Side-chain preferences of a nanobody directed at a cupredoxin domain

The surface covered by the nanobody consisted mainly of a long stretch of loop and an adjoining β-strand on a cupredoxin domain-containing protein from an Anaerolineales bacterium. The loop was largely polar and carried several acidic side chains, whereas the strand mixed hydrophobic residues with an arginine.

Target sequence: MNRRQLWTGLVVACCWLCGCSAPLAARAVSLEVVGTDELRFEPAELTAPAGVTINLTFRNQGNLQHSFALLPEAADINLFTINQENFPGEIDTGQIDGGASFRLAIDSLDPGSYTYICLTPGHAAAGMVGTLLVEGQSR

Starting nanobody: QVQLVESGGGLVQAEGSLRLSCLVSGDNFEEYIPGWYRQAPGKQREFVARIFVNGGKNYADSVRGRFTISKDNSKKTLYLQMGSLQPEDTAVYYCRLWGERSYWGQGTQVTVSS

Nothing was measured: the structures were predicted, and every effect on binding reflects how the prediction model rated the interface. Residues are numbered sequentially along each chain, without an antibody numbering scheme.

In the starting model, the nanobody's CDR2 lay against the target loop. Its Phe52 rested on target Gln84, Asp92, Thr93 and Gly94, while its Arg50, Asn54 and Asn58 formed hydrogen bonds to the loop backbone. Binder Ile33 and Val53 met target Phe102. CDR3 followed the strand, where binder Trp98, Gly99 and Glu100 engaged target Arg103 to Ala105. This design was the first lead, and each variant was built on, and compared with, the current lead.

The first variant combined F52Y in CDR2 with G99I in CDR3 and ranked far lower. The nanobody could no longer be placed reliably, so no new contacts could be read. Tyrosine added a hydroxyl to a ring already set against the target loop, and isoleucine put a branched side chain where the glycine backbone had bonded to target Ala105. Either could have caused crowding.

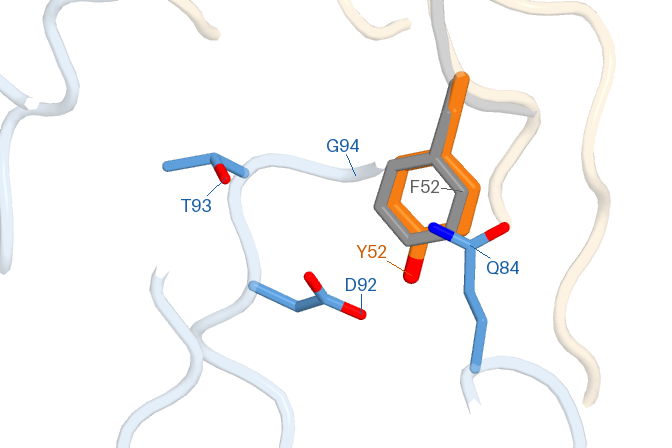
F52Y laid onto the earlier pose near target Gln84, Asp92, Thr93 and Gly94, with the old side chain gray, the new one orange and target residues blue. The close-ups each come from a single predicted structure, whose polar contacts are dashed; a bond that most other predictions lack is treated as absent in the text.

G99S together with E100Q, both in CDR3, gave a much poorer predicted binder, again without a dependable pose. In the current lead, these positions paired backbone to backbone with target Ala105 and Arg103, and binder Glu100 also formed a salt bridge with that arginine. This variant could not distinguish the cost of a side chain at position 99 from that of the lost charge.

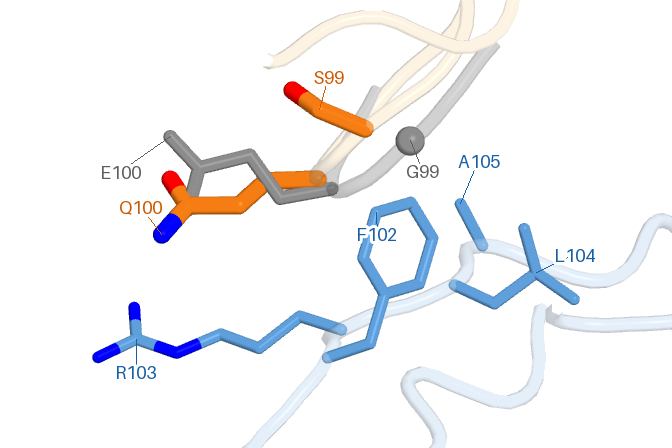
G99S and E100Q laid onto the earlier pose, beside target Phe102, Arg103, Leu104 and Ala105.

G99D, made alone, was predicted to weaken binding severely. No credible complex remained to preserve the backbone bond to target Ala105. Glycine permits close approach and backbone angles unfavorable to other residues, and one of these properties was probably needed for CDR3 to lie along the strand.

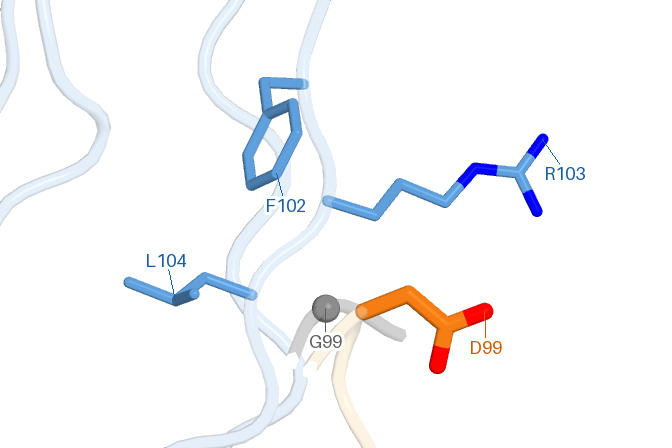
G99D superposed on the earlier pose, with target Phe102, Arg103 and Leu104.

With K57T in CDR2, the modelled interface improved greatly. The lysine had made no persistent contact, and the threonine only grazed target Gln84 and Glu85, so direct contacts did not explain the gain. A β-branched residue may have steadied the local backbone, since neighboring Asn58 now bonded to the main chain of target Gln84 and Phe87 as well as Glu85. This variant became the current lead.

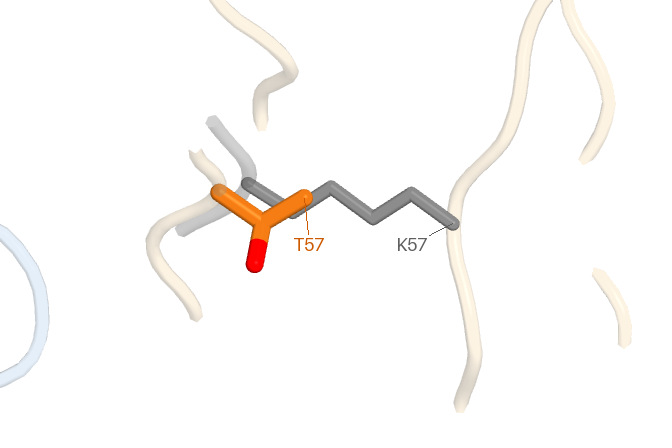
K57T, with no target residue near enough to be drawn.

The pair F52N in CDR2 and W98E in CDR3 ranked far worse and yielded no trustworthy pose. Binder Phe52 had covered the target loop, and Trp98 had lain against target Glu90, Ile91, Leu104 and Ala105. Removing both rings sacrificed much packing surface, and the new glutamate may also have been repelled by target Glu90, although the individual contributions were not resolved.

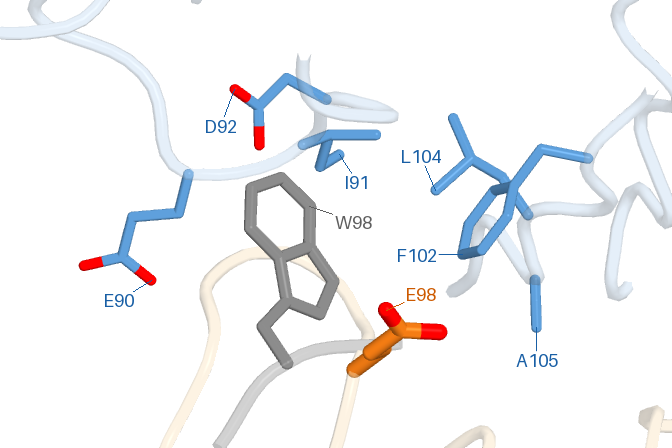
W98E with target Glu90, Ile91, Asp92, Phe102, Leu104 and Ala105.

When G56A and N58I were introduced into CDR2, the modelled interface deteriorated sharply. Alanine, like the glycine before it, merely brushed target Gln84. Isoleucine had no polar side-chain group to reproduce the bonds from Asn58 to the backbone of target Gln84, Glu85 and Phe87, and binder Arg50 also lost its hold on target Gly89 and Glu90. The contacts pointed to position 58, though that substitution was not isolated.

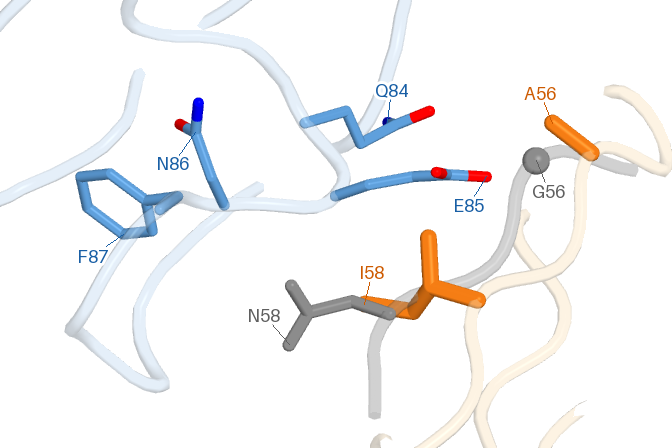
G56A and N58I beside target Gln84, Glu85, Asn86 and Phe87.

G99F ranked far below the current lead. Where glycine had paired with the backbone of target Ala105, phenylalanine left the nanobody without a well-defined placement. An aromatic and an acidic residue had now each had this effect alone, suggesting a constraint of space or backbone geometry more than of charge.

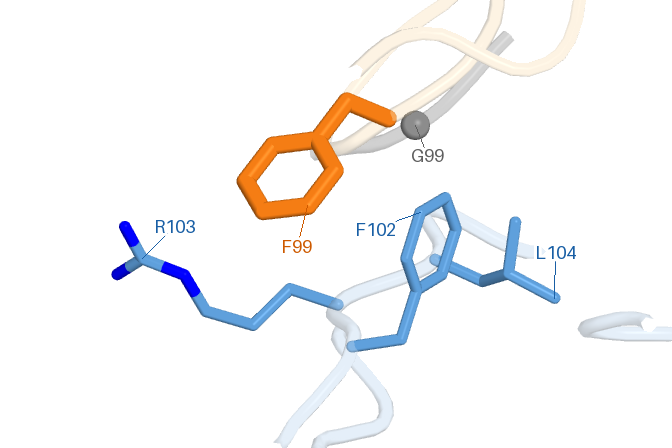
G99F laid onto the earlier pose, near target Phe102, Arg103 and Leu104.

Combining F52I and V53L in CDR2 produced a far poorer predicted binder. The nanobody shifted, so that Ile52 met target Arg40 and Gly127, and Leu53 met target Ala126. Binder Ile33, Arg50 and Asn58 all lost contacts at the original site. Hydrophobicity alone thus seemed insufficient here, perhaps because a flat ring fitted over target Gly94 better than a branched chain could.

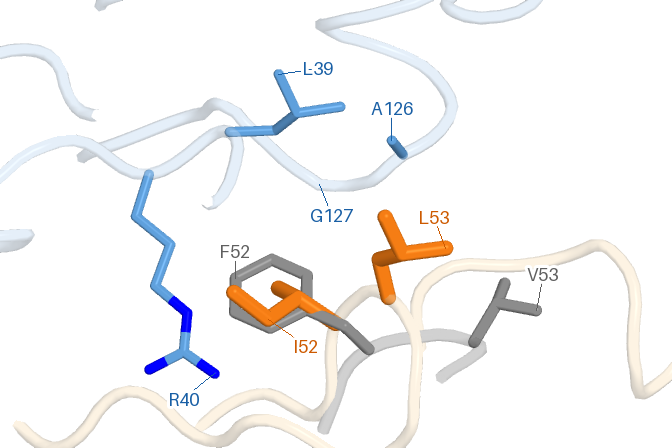
F52I and V53L, with the old binder laid onto the new pose near target Leu39, Arg40, Ala126 and Gly127.

A variant carrying N58K in CDR2 and S102N in CDR3 ranked higher. Lysine kept the backbone bonds to target Gln84 and Phe87, and Asn102 came lightly against target Ala105 and Asp107, where serine had made no lasting contact. Elsewhere, binder Tyr37 gained a hydrogen bond to target Glu90, and binder Arg64 and Arg96 formed salt bridges with target Glu85 and Glu90, respectively. These gains apparently outweighed the loss of the Arg50 bond to target Gly89 and of some packing around Glu90. Neither substitution could be credited separately, and both were carried forward.

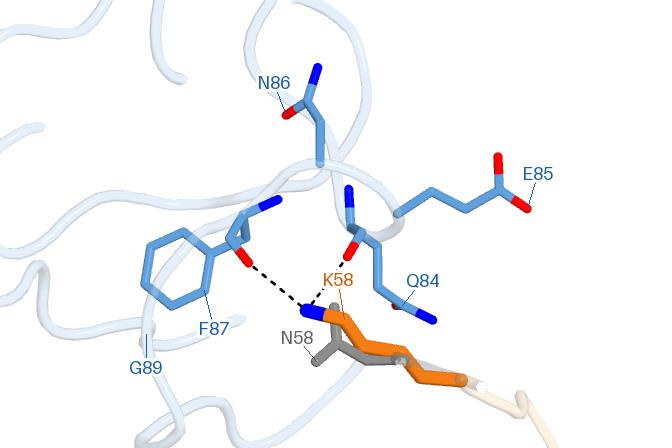
N58K with target Gln84, Glu85, Asn86, Phe87 and Gly89.

R50H, in CDR2, was predicted to weaken binding. Arginine had bonded to the backbone of target Glu90, which the shorter histidine scarcely reached. Binder Trp98 regained packing against that glutamate, but Tyr37 and Arg96 lost their polar contacts with it, and Lys58 lost its bond to target Gln84. A long, positive side chain probably helped to hold this network against the acidic loop.

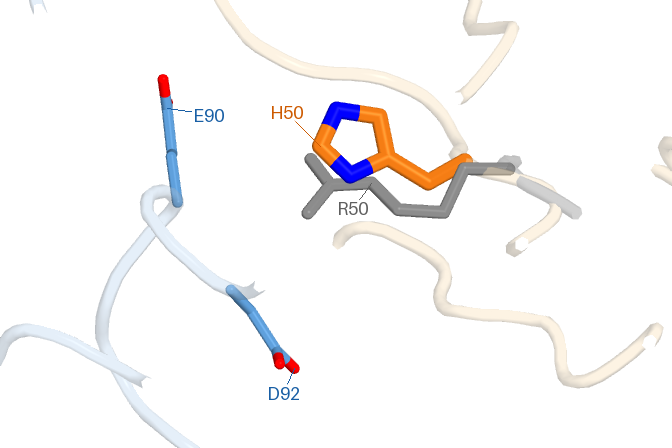
R50H beside target Glu90 and Asp92.

The CDR1 substitution N28G left the ranking essentially unchanged. Neither residue made a sustained contact with the target, as expected of a position outside the interface, and the substitution was not retained.

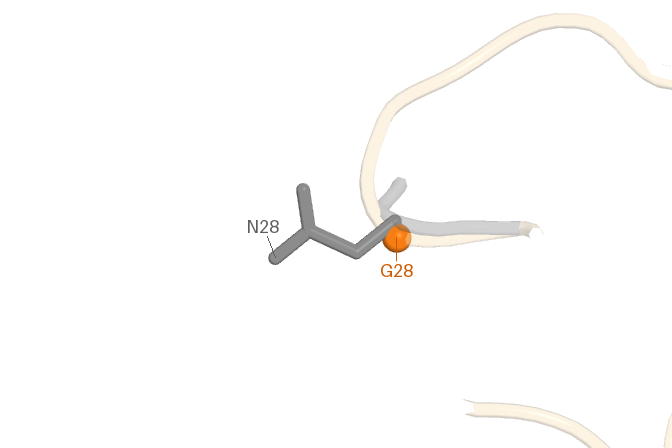
N28G, with no target residue within drawing distance.

E100Q, this time alone, ranked about level with the current lead. Glutamine preserved the backbone pairing and packing with target Arg103 and replaced the salt bridge with a hydrogen bond. The charge therefore appeared dispensable, which made G99S the likelier cause of the earlier loss, albeit in a different background. The current lead kept Glu100.

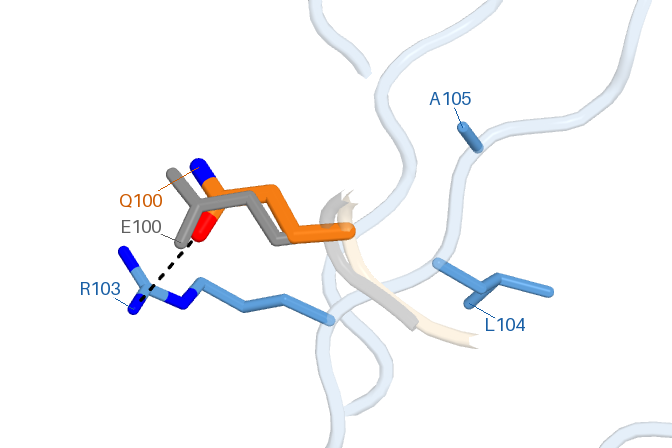
E100Q with target Arg103, Leu104 and Ala105.

V53M with K58H, both in CDR2, ranked worse. Methionine lay against target Phe102 as valine had. Histidine rested on target Glu85 but lacked the lysine's bonds to the backbone of Gln84 and Phe87, and binder Tyr37 and Arg96 lost their links to target Glu90. As with N58I, the missing backbone bonds offered a plausible but unproven explanation.

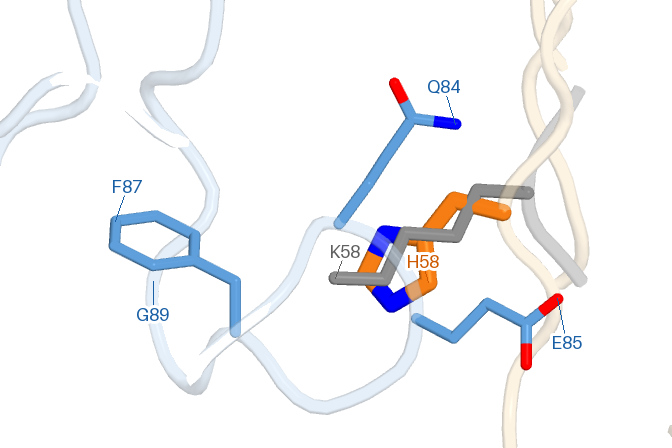
K58H near target Gln84, Glu85, Phe87 and Gly89.

After N54W in CDR2 and E100L in CDR3, the modelled interface deteriorated markedly. Tryptophan exchanged the asparagine's contact with target Gln95 for packing against Ile96 and Phe102, and binder Tyr37 gained packing against target Glu90. Leucine still touched target Arg103 but lost both the salt bridge and the backbone bond. Because glutamine had kept that backbone bond without penalty, disrupted strand pairing was a reasonable suspect, though the bulk of Trp54 may also have mattered.

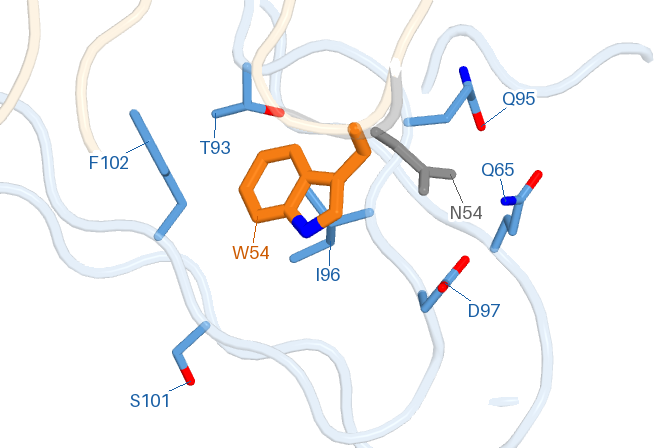
N54W among target residues including Gln95, Ile96 and Phe102.

G56D in CDR2 and W98Q in CDR3 together made a better predicted binder. Asp56 only skimmed target Gln84. Gln98 gave up the tryptophan's packing against target Ile91, Asp92 and Leu104 and its bond to Ala105, and bonded instead to the backbone of Glu90. Binder Asn102 took over bonding to the Ala105 backbone and Tyr37 settled against Glu90, while the Arg96 salt bridge and the packing of Val53 against target Phe102 disappeared. The rearranged polar contacts may have compensated for the missing ring. Both substitutions entered the current lead, with their separate effects unknown.

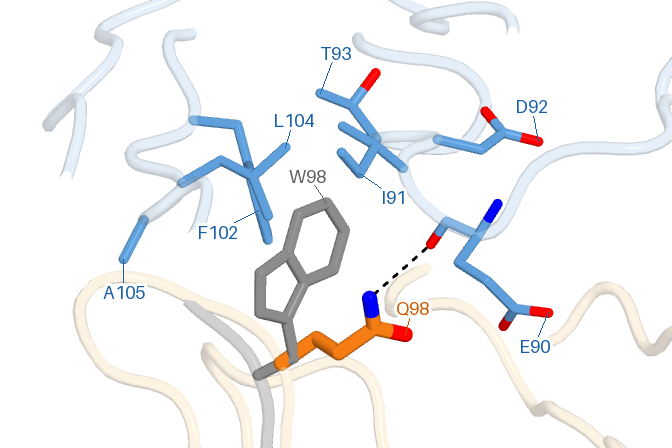
W98Q with target Glu90 to Thr93, Phe102, Leu104 and Ala105.

Pairing F52H in CDR2 with N102M in CDR3 was predicted to weaken binding greatly. Histidine formed hydrogen bonds with target Asp92 and stayed against Gly94, but no longer covered Gln84 or Thr93. Methionine lost the asparagine's bond to target Ala105, although binder Gln98 acquired one. Binder Arg50 moved its salt bridge from target Glu90 to Asp92, and Tyr37 and Lys58 lost bonds to target Glu90 and Gln84, respectively. The new contacts seemingly did not repay those displaced.

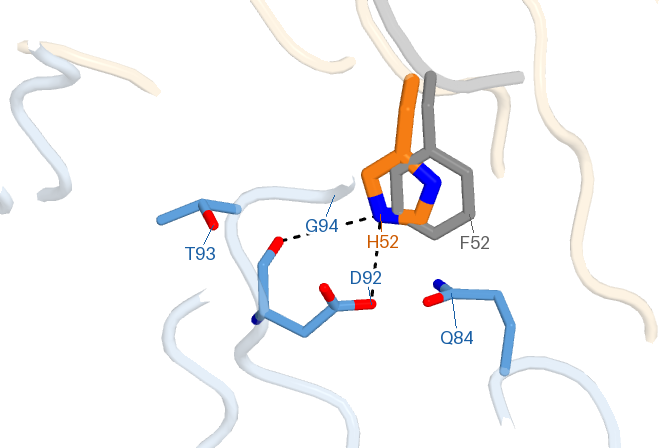
F52H beside target Gln84, Asp92, Thr93 and Gly94.

The best design overall carried G56D, K57T, N58K, W98Q and S102N. It ranked far higher than the starting nanobody, and its interface was predicted with confidence.

Final nanobody: QVQLVESGGGLVQAEGSLRLSCLVSGDNFEEYIPGWYRQAPGKQREFVARIFVNGDTKYADSVRGRFTISKDNSKKTLYLQMGSLQPEDTAVYYCRLQGERNYWGQGTQVTVSS

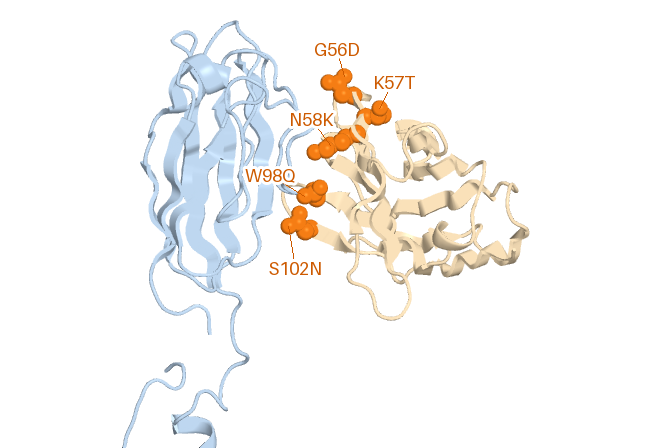
The whole final complex, with the target pale blue, the binder pale orange and the side chains that differ from the start as orange spheres.

Taken together, the predictions favored a binder with a compact hydrophobic center and polar contacts around it. The center comprised binder Phe52, lying over target Gln84 and Asp92 to Gly94, and Ile33, against target Thr93 and Phe102. The acidic loop was best served by positive side chains and hydrogen-bond donors: Arg50, Tyr37 and Gln98 at target Glu90, Arg64 at Glu85, and Lys58 at the backbone of Gln84 and Phe87. Threonine was strongly preferred to lysine at binder position 57 despite making little contact, and position 98 did not require an aromatic ring. Along the target strand, the models favored Gly99, glutamate or glutamine at position 100 to pair with target Arg103, and Asn102 to bond with target Ala105.

The predictions argued most clearly against placing a side chain at binder position 99 and against shortening Arg50 to histidine. On the weaker evidence of paired substitutions, they also disfavored replacing Phe52 and putting hydrophobic residues at the hydrogen-bonding positions 58, 100 and 102.